# Designing a minibinder for a bacterial putative acetyltransferase

The target is a putative acetyltransferase from bacteria.

Target sequence: MENVEIKKLTSSDLEQFLELIRVFEDVFEMKEFQMPKSNYLQTLLERDDFFVFVSVLEGKVVAGLTAYLLRQYYSERPLVYIYDLAVQSHLQRKGIGKSLIASINSYCKEKGMEEVFVQADLADDYALDFYKATGGRPEDVVHFYYPL

Starting minibinder: MSPLELMRELMRLMRETTDPYERLEYGKELFEVIVEYAKTVPPSERDELLRTIIEAIELVYKLARESEDKEIKNEYVKIYNGLKFQLRQVASQ

Folding the sequences together gives this model.
């Protein structure tokens, strides 16, 4: 896809953030999803510890990622946690996801971040292969959750 | 048969069926039943539905990990993603 542009969203880009959330809704099978109120999503875009990168093709958001900045107490250099990453299904395996990873890594390197990290389910071979192919180094952990 | 009873029966069939394509079809049906019932679950059954969804998540995840056929594995990963979202939806009611 020669005409794909990657953009880090700002507080003026709510519409593109909404488009990305619809991409997540489709790719992640979020049936009956109700979009949160726009003013709430606007407050997320105004934070300095929440990053949104999108891929734009022909004026439409077709992929992207969200990430959170984590301030450490063992180092003054932050970590960056990729929370969600998706590419529209019919556009997968065309280098769009690789370009998104390259963009956030470049941005975080220039900002002095220590590390970008992401989690993938062990059953999700596509995601695992993707992160390995884009230079991710795997580490085994167990994710625990406590329903409240 | 109630929706919760149907969900339990579908999970039993998934555990006992040996044909991987037939098992996947039960998993797809399980997801559909959960999505539909979550729309109308009464408060008195909400906790039981949450427990059932958690059990379904665990079963589907195990089947995804064990599947050798990449297409079948991908379908289970899709169901898993959908069930994780449904868990959050029901928990937030």
């Amino acid at each position: 896809m020669e005409n794909v542009e990657i953009k880090k969203l700002t507080s003026s880009d709510l519409e593109q953030f909404l488009e990305l959330i619809r991409v997540f809704e489709d790719v992640f099978e979020m049936k009956e999803f109700q979009m949160p109120k726009s003013n709430y999503l606007q407050t997320l875009l105004e934070r300095d510890d929440f990053f949104v990168f999108v891929s734009v093709l022909e004026g439409k958001v077709v992929a992207g990622l969200t990430a959170y900045l984590l301030r450490q107490y063992y180092s003054e250099r932050p970590l960056v946690y990729i929370y969600d990453l998706a590419v529209q299904s019919h556009l997968q395996r065309k280098g769009i996801g690789k370009s998104l990873i390259a963009s956030i890594n470049s941005y975080c390197k220039e900002k002095g971040m220590e590390e970008v990290f992401v989690q993938a389910d062990l059953a999700d071979d596509y995601a695992l292969d993707f992160y390995k192919a884009t230079g991710g180094r795997p580490e085994d952990v167990v994710h625990f959750y406590y329903p409240l | 048969m109630s929706p919760l009873e149907l969900m339990r029966e579908l999970m039993r069939l998934m555990r006992e069926t040996t044909d991987p394509y037939e098992r996947l079809e039960y998993g797809k049906e399980l997801f559909e039943v959960i999505v539909e019932y979550a729309k109308t679950v009464p408060p008195s059954e909400r906790d039981e539905l949450l427990r059932t969804i958690i059990e379904a998540i665990e079963l589907v995840y195990k089947l995804a990990r064990e599947s050798e056929d990449k297409e079948i594995k991908n379908e289970y990963v899709k169901i898993y993603n959908g069930l994780k979202f449904q868990l959050r939806q029901v928990a937030s009611q």

Every structure here is a prediction, and every verdict on binding is computed from those structures rather than measured.

## Helices 2 and 4 along the target's loops

The first mutant changes the binder's V to I at position 35 and Q to M at position 86. Predicted affinity is far lower. In the parent sequence, V35 rests against target K31, while Q86 hydrogen-bonds to that residue's backbone. Methionine cannot replace this bond, which may be why the model no longer places the binder reliably. The parent stays.

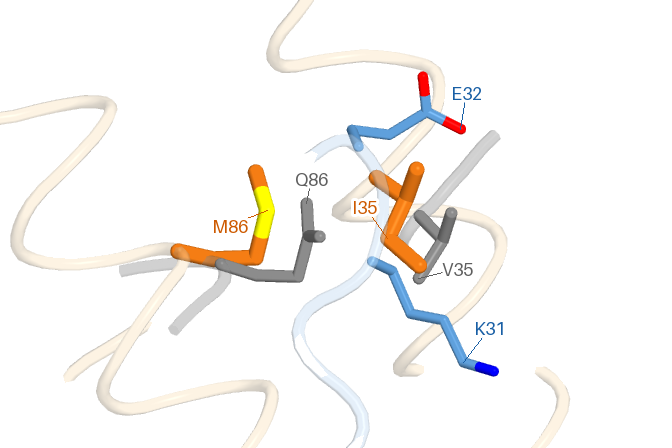
V to I at 35 and Q to M at 86 near target K31 and E32, with old side chains in gray, new ones in orange and target residues in blue. Only one of the repeated predictions is pictured each time, with dashes for its possible hydrogen bonds; the text goes by what most predictions agree on, which may be fewer bonds.

Next come K to Y at position 73 and Y to F at position 80. This mutant underperforms badly in silico, with no dependable binding geometry. K73 lies against target D125, and Y80 hydrogen-bonds to target D121. Removing a positive charge and a hydroxyl plausibly leaves these acidic residues less well partnered.

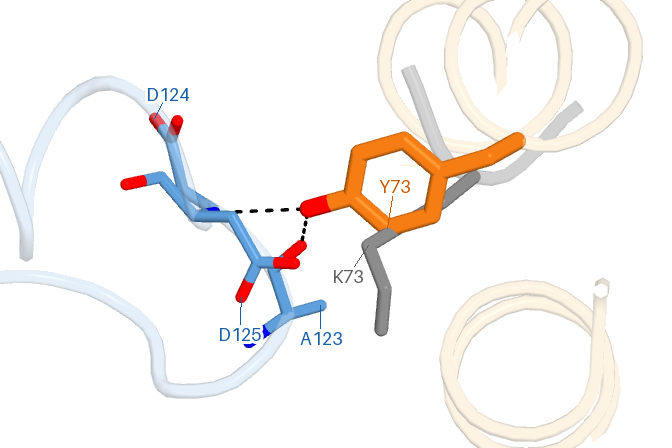
K to Y at 73, with target A123, D124 and D125.

With F to M at position 31 and F to Y at position 85, the design is much less likely to bind, by the model. The parent's F31 leans on target K31, and F85 on target M30 and F33. The mutant's placement is uncertain, but losing one ring and adding a hydroxyl to the other could both disturb these nonpolar contacts.

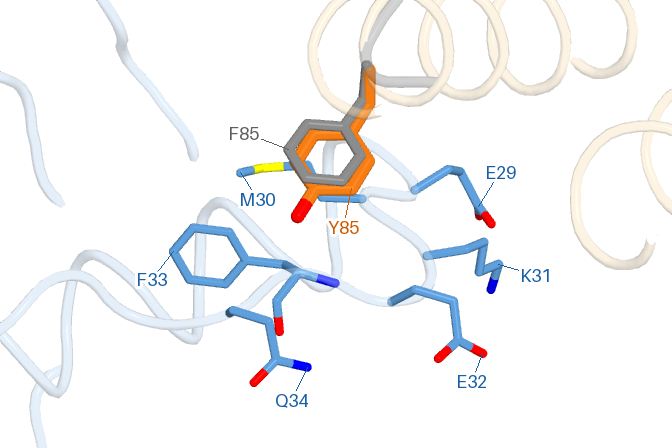
F to Y at 85, overlaid on the parent's pose, with target residues E29 through Q34.

## Position 80 and the K31 loop

Changing Y to L at position 80 and S to A at position 92 raises predicted affinity, and this becomes the parent sequence. Y80's hydrogen bond to target D121 goes, and L80 only grazes that residue. The binder's Y61 also loses its bond to the backbone of target L122, while position 92 has no consistent contact either way. These losses don't explain the gain, though leucine and alanine are both good helix formers.

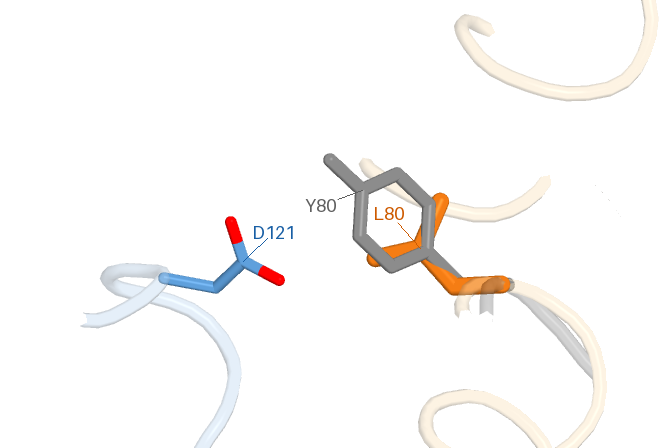
Y to L at 80, beside target D121.

The following mutant has V to W at position 35 and G to Y at position 82. It is expected to be a far weaker binder. V35 meets target K31, and G82 skims target F28 and E29. Large rings may not fit so close to this loop, and the model cannot settle on a complex.

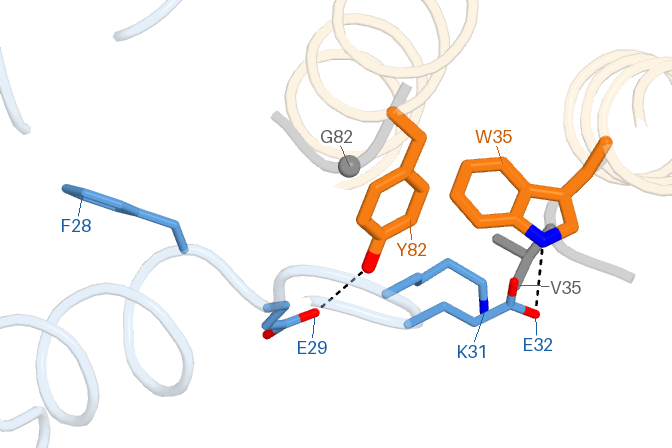
V to W at 35 and G to Y at 82, with target F28, E29, K31 and E32.

V to T at position 35, together with L to F at position 80, is predicted to destabilize the complex greatly. Threonine is valine's size but polar, and it merely brushes target K31 and E32. F80 sits more fully against target D121, and the binder's Y61 regains its bond to target L122. Those gains don't rescue the mutant, perhaps because the nonpolar contact at 35 matters more.

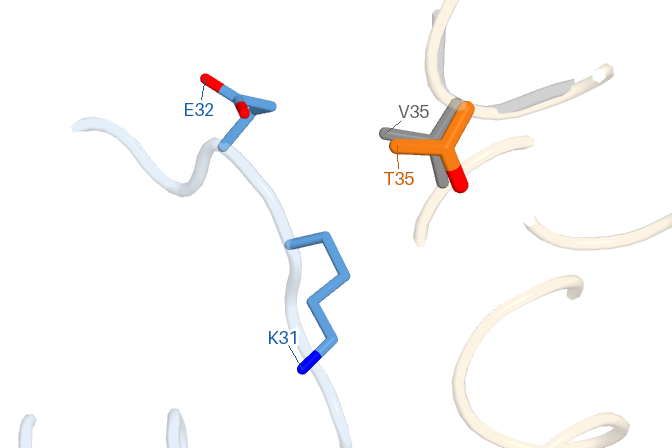
V to T at 35, near target K31 and E32.

## Around the target's F28

Now I changes to M at position 54 and N to S at position 81. The mutant outperforms the parent in silico and replaces it. I54 hardly reaches target Y145 and P147, whereas the longer M54 settles against P147. S81 keeps asparagine's contact with target F28 and adds a hydrogen bond to its backbone, which a short hydroxyl side chain seems well placed to make. Either change could account for the gain.

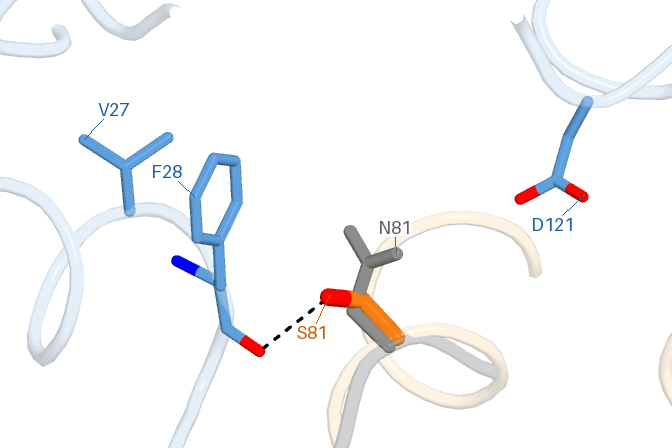
N to S at 81, with target V27, F28 and D121.

After V to D at position 35 and S to F at position 81, predicted affinity falls steeply. Phenylalanine cannot make serine's bond to target F28 and needs far more room. Aspartate might seem a match for target K31, but it gives up valine's nonpolar contact and brings negative charge toward target E32. No reliable complex emerges to separate these possibilities.

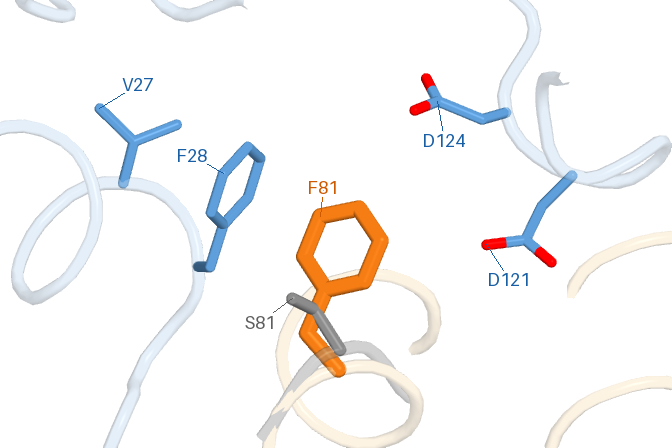
S to F at 81, with target V27, F28, D121 and D124.

## Helices 3 and 4 against the D121 to D125 stretch

A mutant with R to D at position 65 and F to D at position 85 is far less likely to bind, by the model, which cannot position it with confidence. R65 lies along target L122 and A123, and F85 covers target M30 and F33. A short, charged aspartate is probably a poor match for either hydrophobic patch.

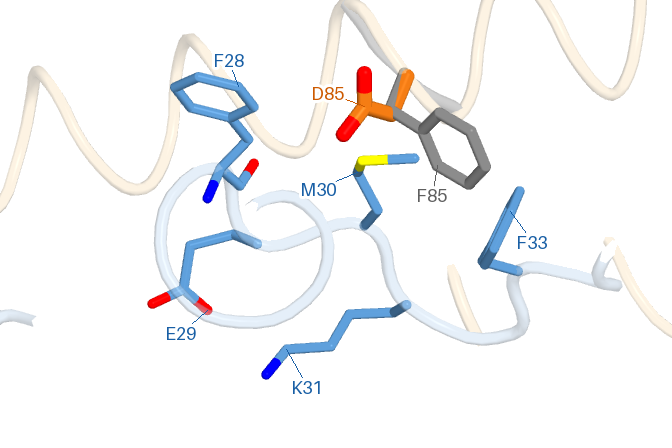
F to D at 85, overlaid on the parent's pose, with target F28, E29, M30, K31 and F33.

The next mutations are K to T at position 39, V to A at position 77 and R to E at position 88. The result is expected to be a much weaker binder, and its placement is unresolved. Threonine gives up K39's salt bridge to target E32, and alanine offers less surface to target D124. R88 only just reaches target Y83, but reversing its charge may be costly against so acidic a surface.

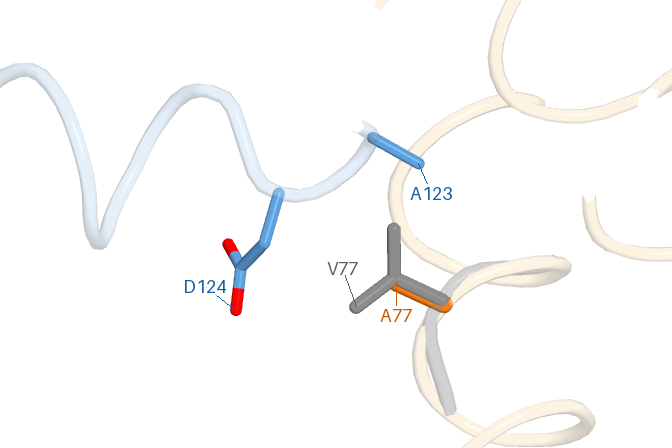
V to A at 77, overlaid on the parent's pose, with target A123 and D124.

R to L at position 65 and S to M at position 67 are predicted to stabilize the complex, and both carry forward. L65 meets the same target residues as arginine, L122 and A123, but with a wholly nonpolar side chain that likely suits them better. Position 67, in a binder loop, makes no lasting target contact before or after, though an indirect contribution is possible.

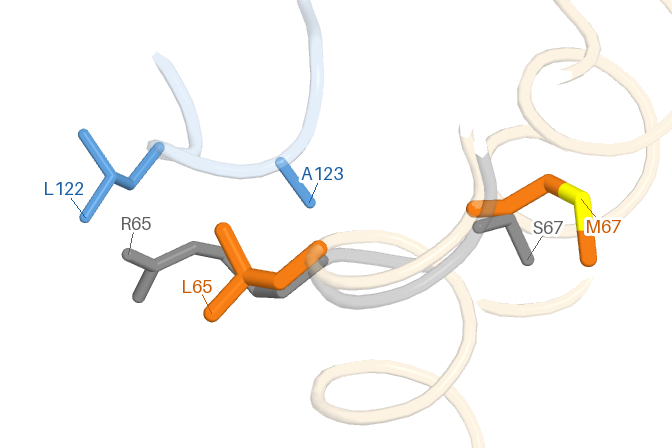
R to L at 65 and S to M at 67, with target L122 and A123.

Another mutant restores starting residues: L to R at position 65, L to Y at position 80 and S to N at position 81. Predicted affinity is lower. Y80 recovers its hydrogen bond to target D121, and the binder's Y61 its bond to target L122. However, the bond to target F28 disappears, and arginine returns to the hydrophobic patch. Taken together, L65, L80 and S81 are preferred, so they stay.

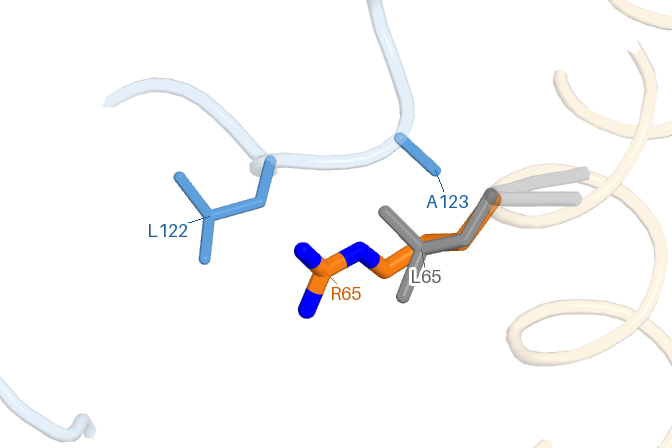
L to R at 65, beside target L122 and A123.

With L to M at position 65 and V to M at position 77, the design underperforms in silico. M65 still lies against target L122 and A123, and M77 extends valine's contact with target D124 to D121 and A123. The wider contact doesn't explain the decline, though flexible methionines may cost more to hold in place than leucine and valine.

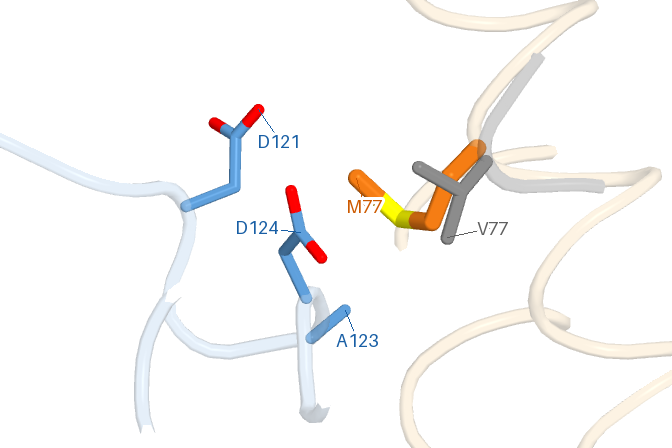
V to M at 77, with target D121, A123 and D124.

Then come L to F at position 80, K to E at position 84 and R to A at position 88. This combination is predicted to destabilize the complex severely, leaving no trustworthy arrangement. The parent's K84 forms a salt bridge with target D121, which glutamate would be expected to repel. That is a likely cause, but the mutant also enlarges L80 beside D121 and removes R88's charge near target Y83.

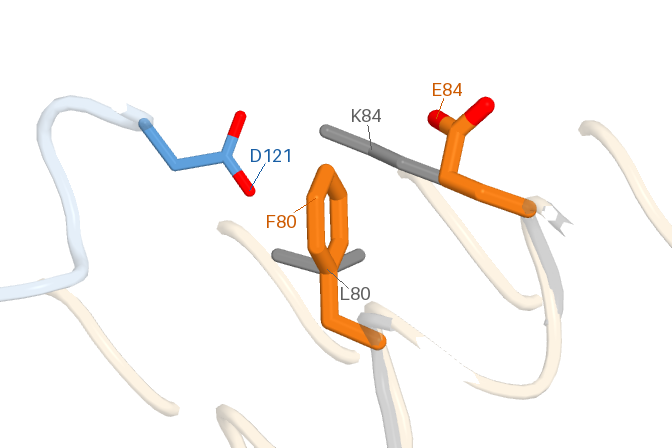
K to E at 84 and L to F at 80, overlaid on the parent's pose, with target D121.

## The A123 edge and the far end of helix 4

Y to S at position 61, N to Q at position 74 and A to V at position 91 give a mutant that is more likely to bind, by the model. It becomes the parent sequence. S61 gives up tyrosine's contact with target A123. Where asparagine and alanine had no regular contacts, Q74 lightly meets target D124 and Y126, and V91 rests on target P147. The binder's M54 also gains target Y145, and V77 gains target A123. Removing the ring may let the helices settle differently, but the mutations share the credit.

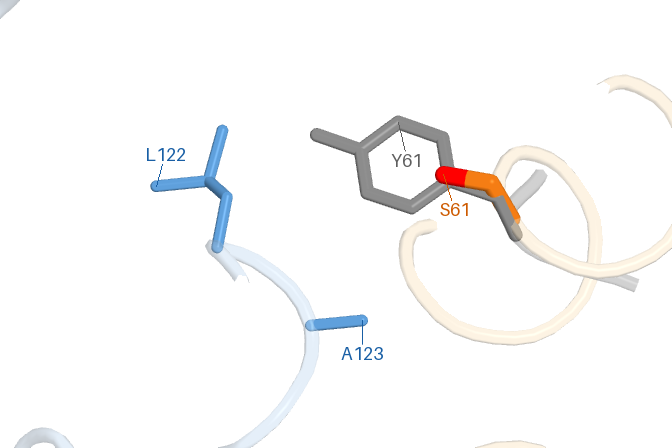
Y to S at 61, with target L122 and A123.

Predicted affinity drops sharply with F to V at position 85 and Q to F at position 89. Valine is hydrophobic but probably too small to cover target M30 and F33, and phenylalanine cannot reproduce Q89's hydrogen bond to the backbone of target E32. The model finds no convincing fit.

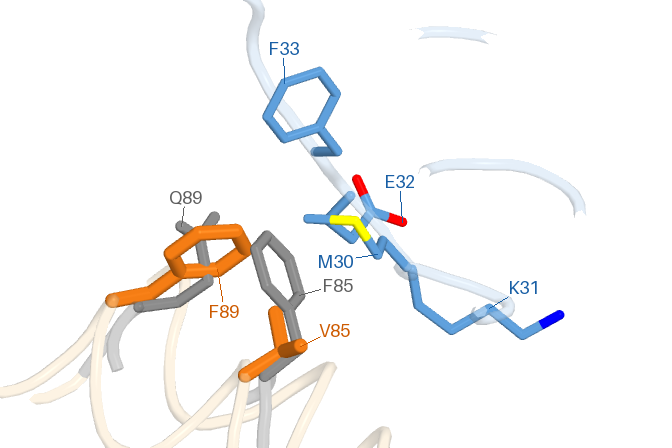
Q to F at 89 and F to V at 85, with target M30, K31, E32 and F33.

The mutant carrying K to R at position 39 and A to M at position 64 is expected to be a far weaker binder. R39 lies against target E32, as lysine does. M64 turns alanine's glancing contact with target A123 into a fuller one, while the binder's V77 loses its contact there. Methionine may crowd this spot, although the contacts hardly explain so large a drop.

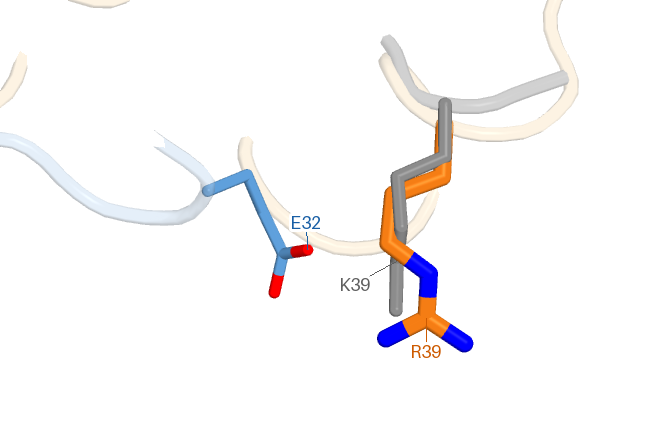
K to R at 39, beside target E32.

A to S at position 64 with R to D at position 88 underperforms by a wide margin in silico, and its docking is uncertain. The parent's A64 and R88 make only faint contact with target A123 and Y83, respectively, so lost contacts explain little. Added negative charge may again be unwelcome, and both new residues are poorer helix formers.

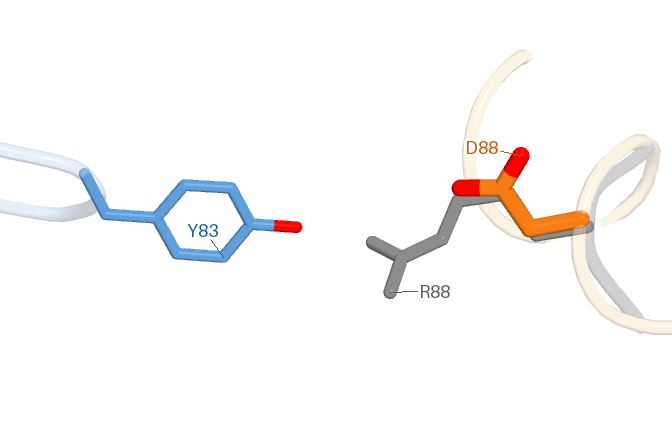
R to D at 88, overlaid on the parent's pose, with target Y83.

## The whole interface

The best design is the mutant that introduced S61, Q74 and V91, and it also inherits M54, L65, M67, L80, S81 and A92. Its interface is confidently modelled, and its predicted affinity is far higher than the starting design's.

Final sequence: MSPLELMRELMRLMRETTDPYERLEYGKELFEVIVEYAKTVPPSERDELLRTIMEAIELVSKLALEMEDKEIKQEYVKILSGLKFQLRQVVAQ

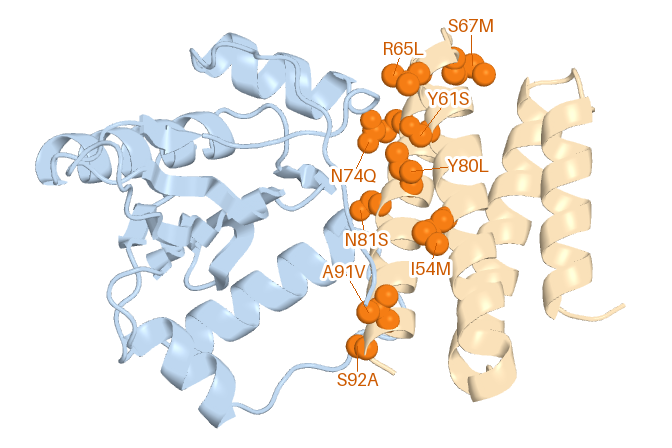
The final complex, with the target in pale blue, the binder in pale orange and side chains that differ from the start as orange spheres.

Since mutations always came in groups, preferences at single positions are inferences. The predictions favor nonpolar side chains of the right size: F85 on target M30 and F33, F31 and V35 on target K31, L65 on target L122 and A123, and V77 on target A123 and D124. The binder's M54, L87 and V91 cover the patch formed by target Y145 and P147.

Around these, the predictions favor polar side chains that bond to the target's backbone, with S81 reaching target F28, Q86 reaching target K31 and Q89 reaching target E32. Lysines face the acidic residues: K73 and K84 form salt bridges with target D125 and D121, while K39 and K78 lie against target E32 and E29.

The model's results argue against acidic residues at binder positions 35, 65, 84, 85 and 88, and against rings at 80, 81 and 82. Every mutant that replaces V35, F85 or R88 fares far worse in silico. Extra contact alone is a poor guide, since mutants that add it through M64, M77 or F80 all have lower predicted affinity.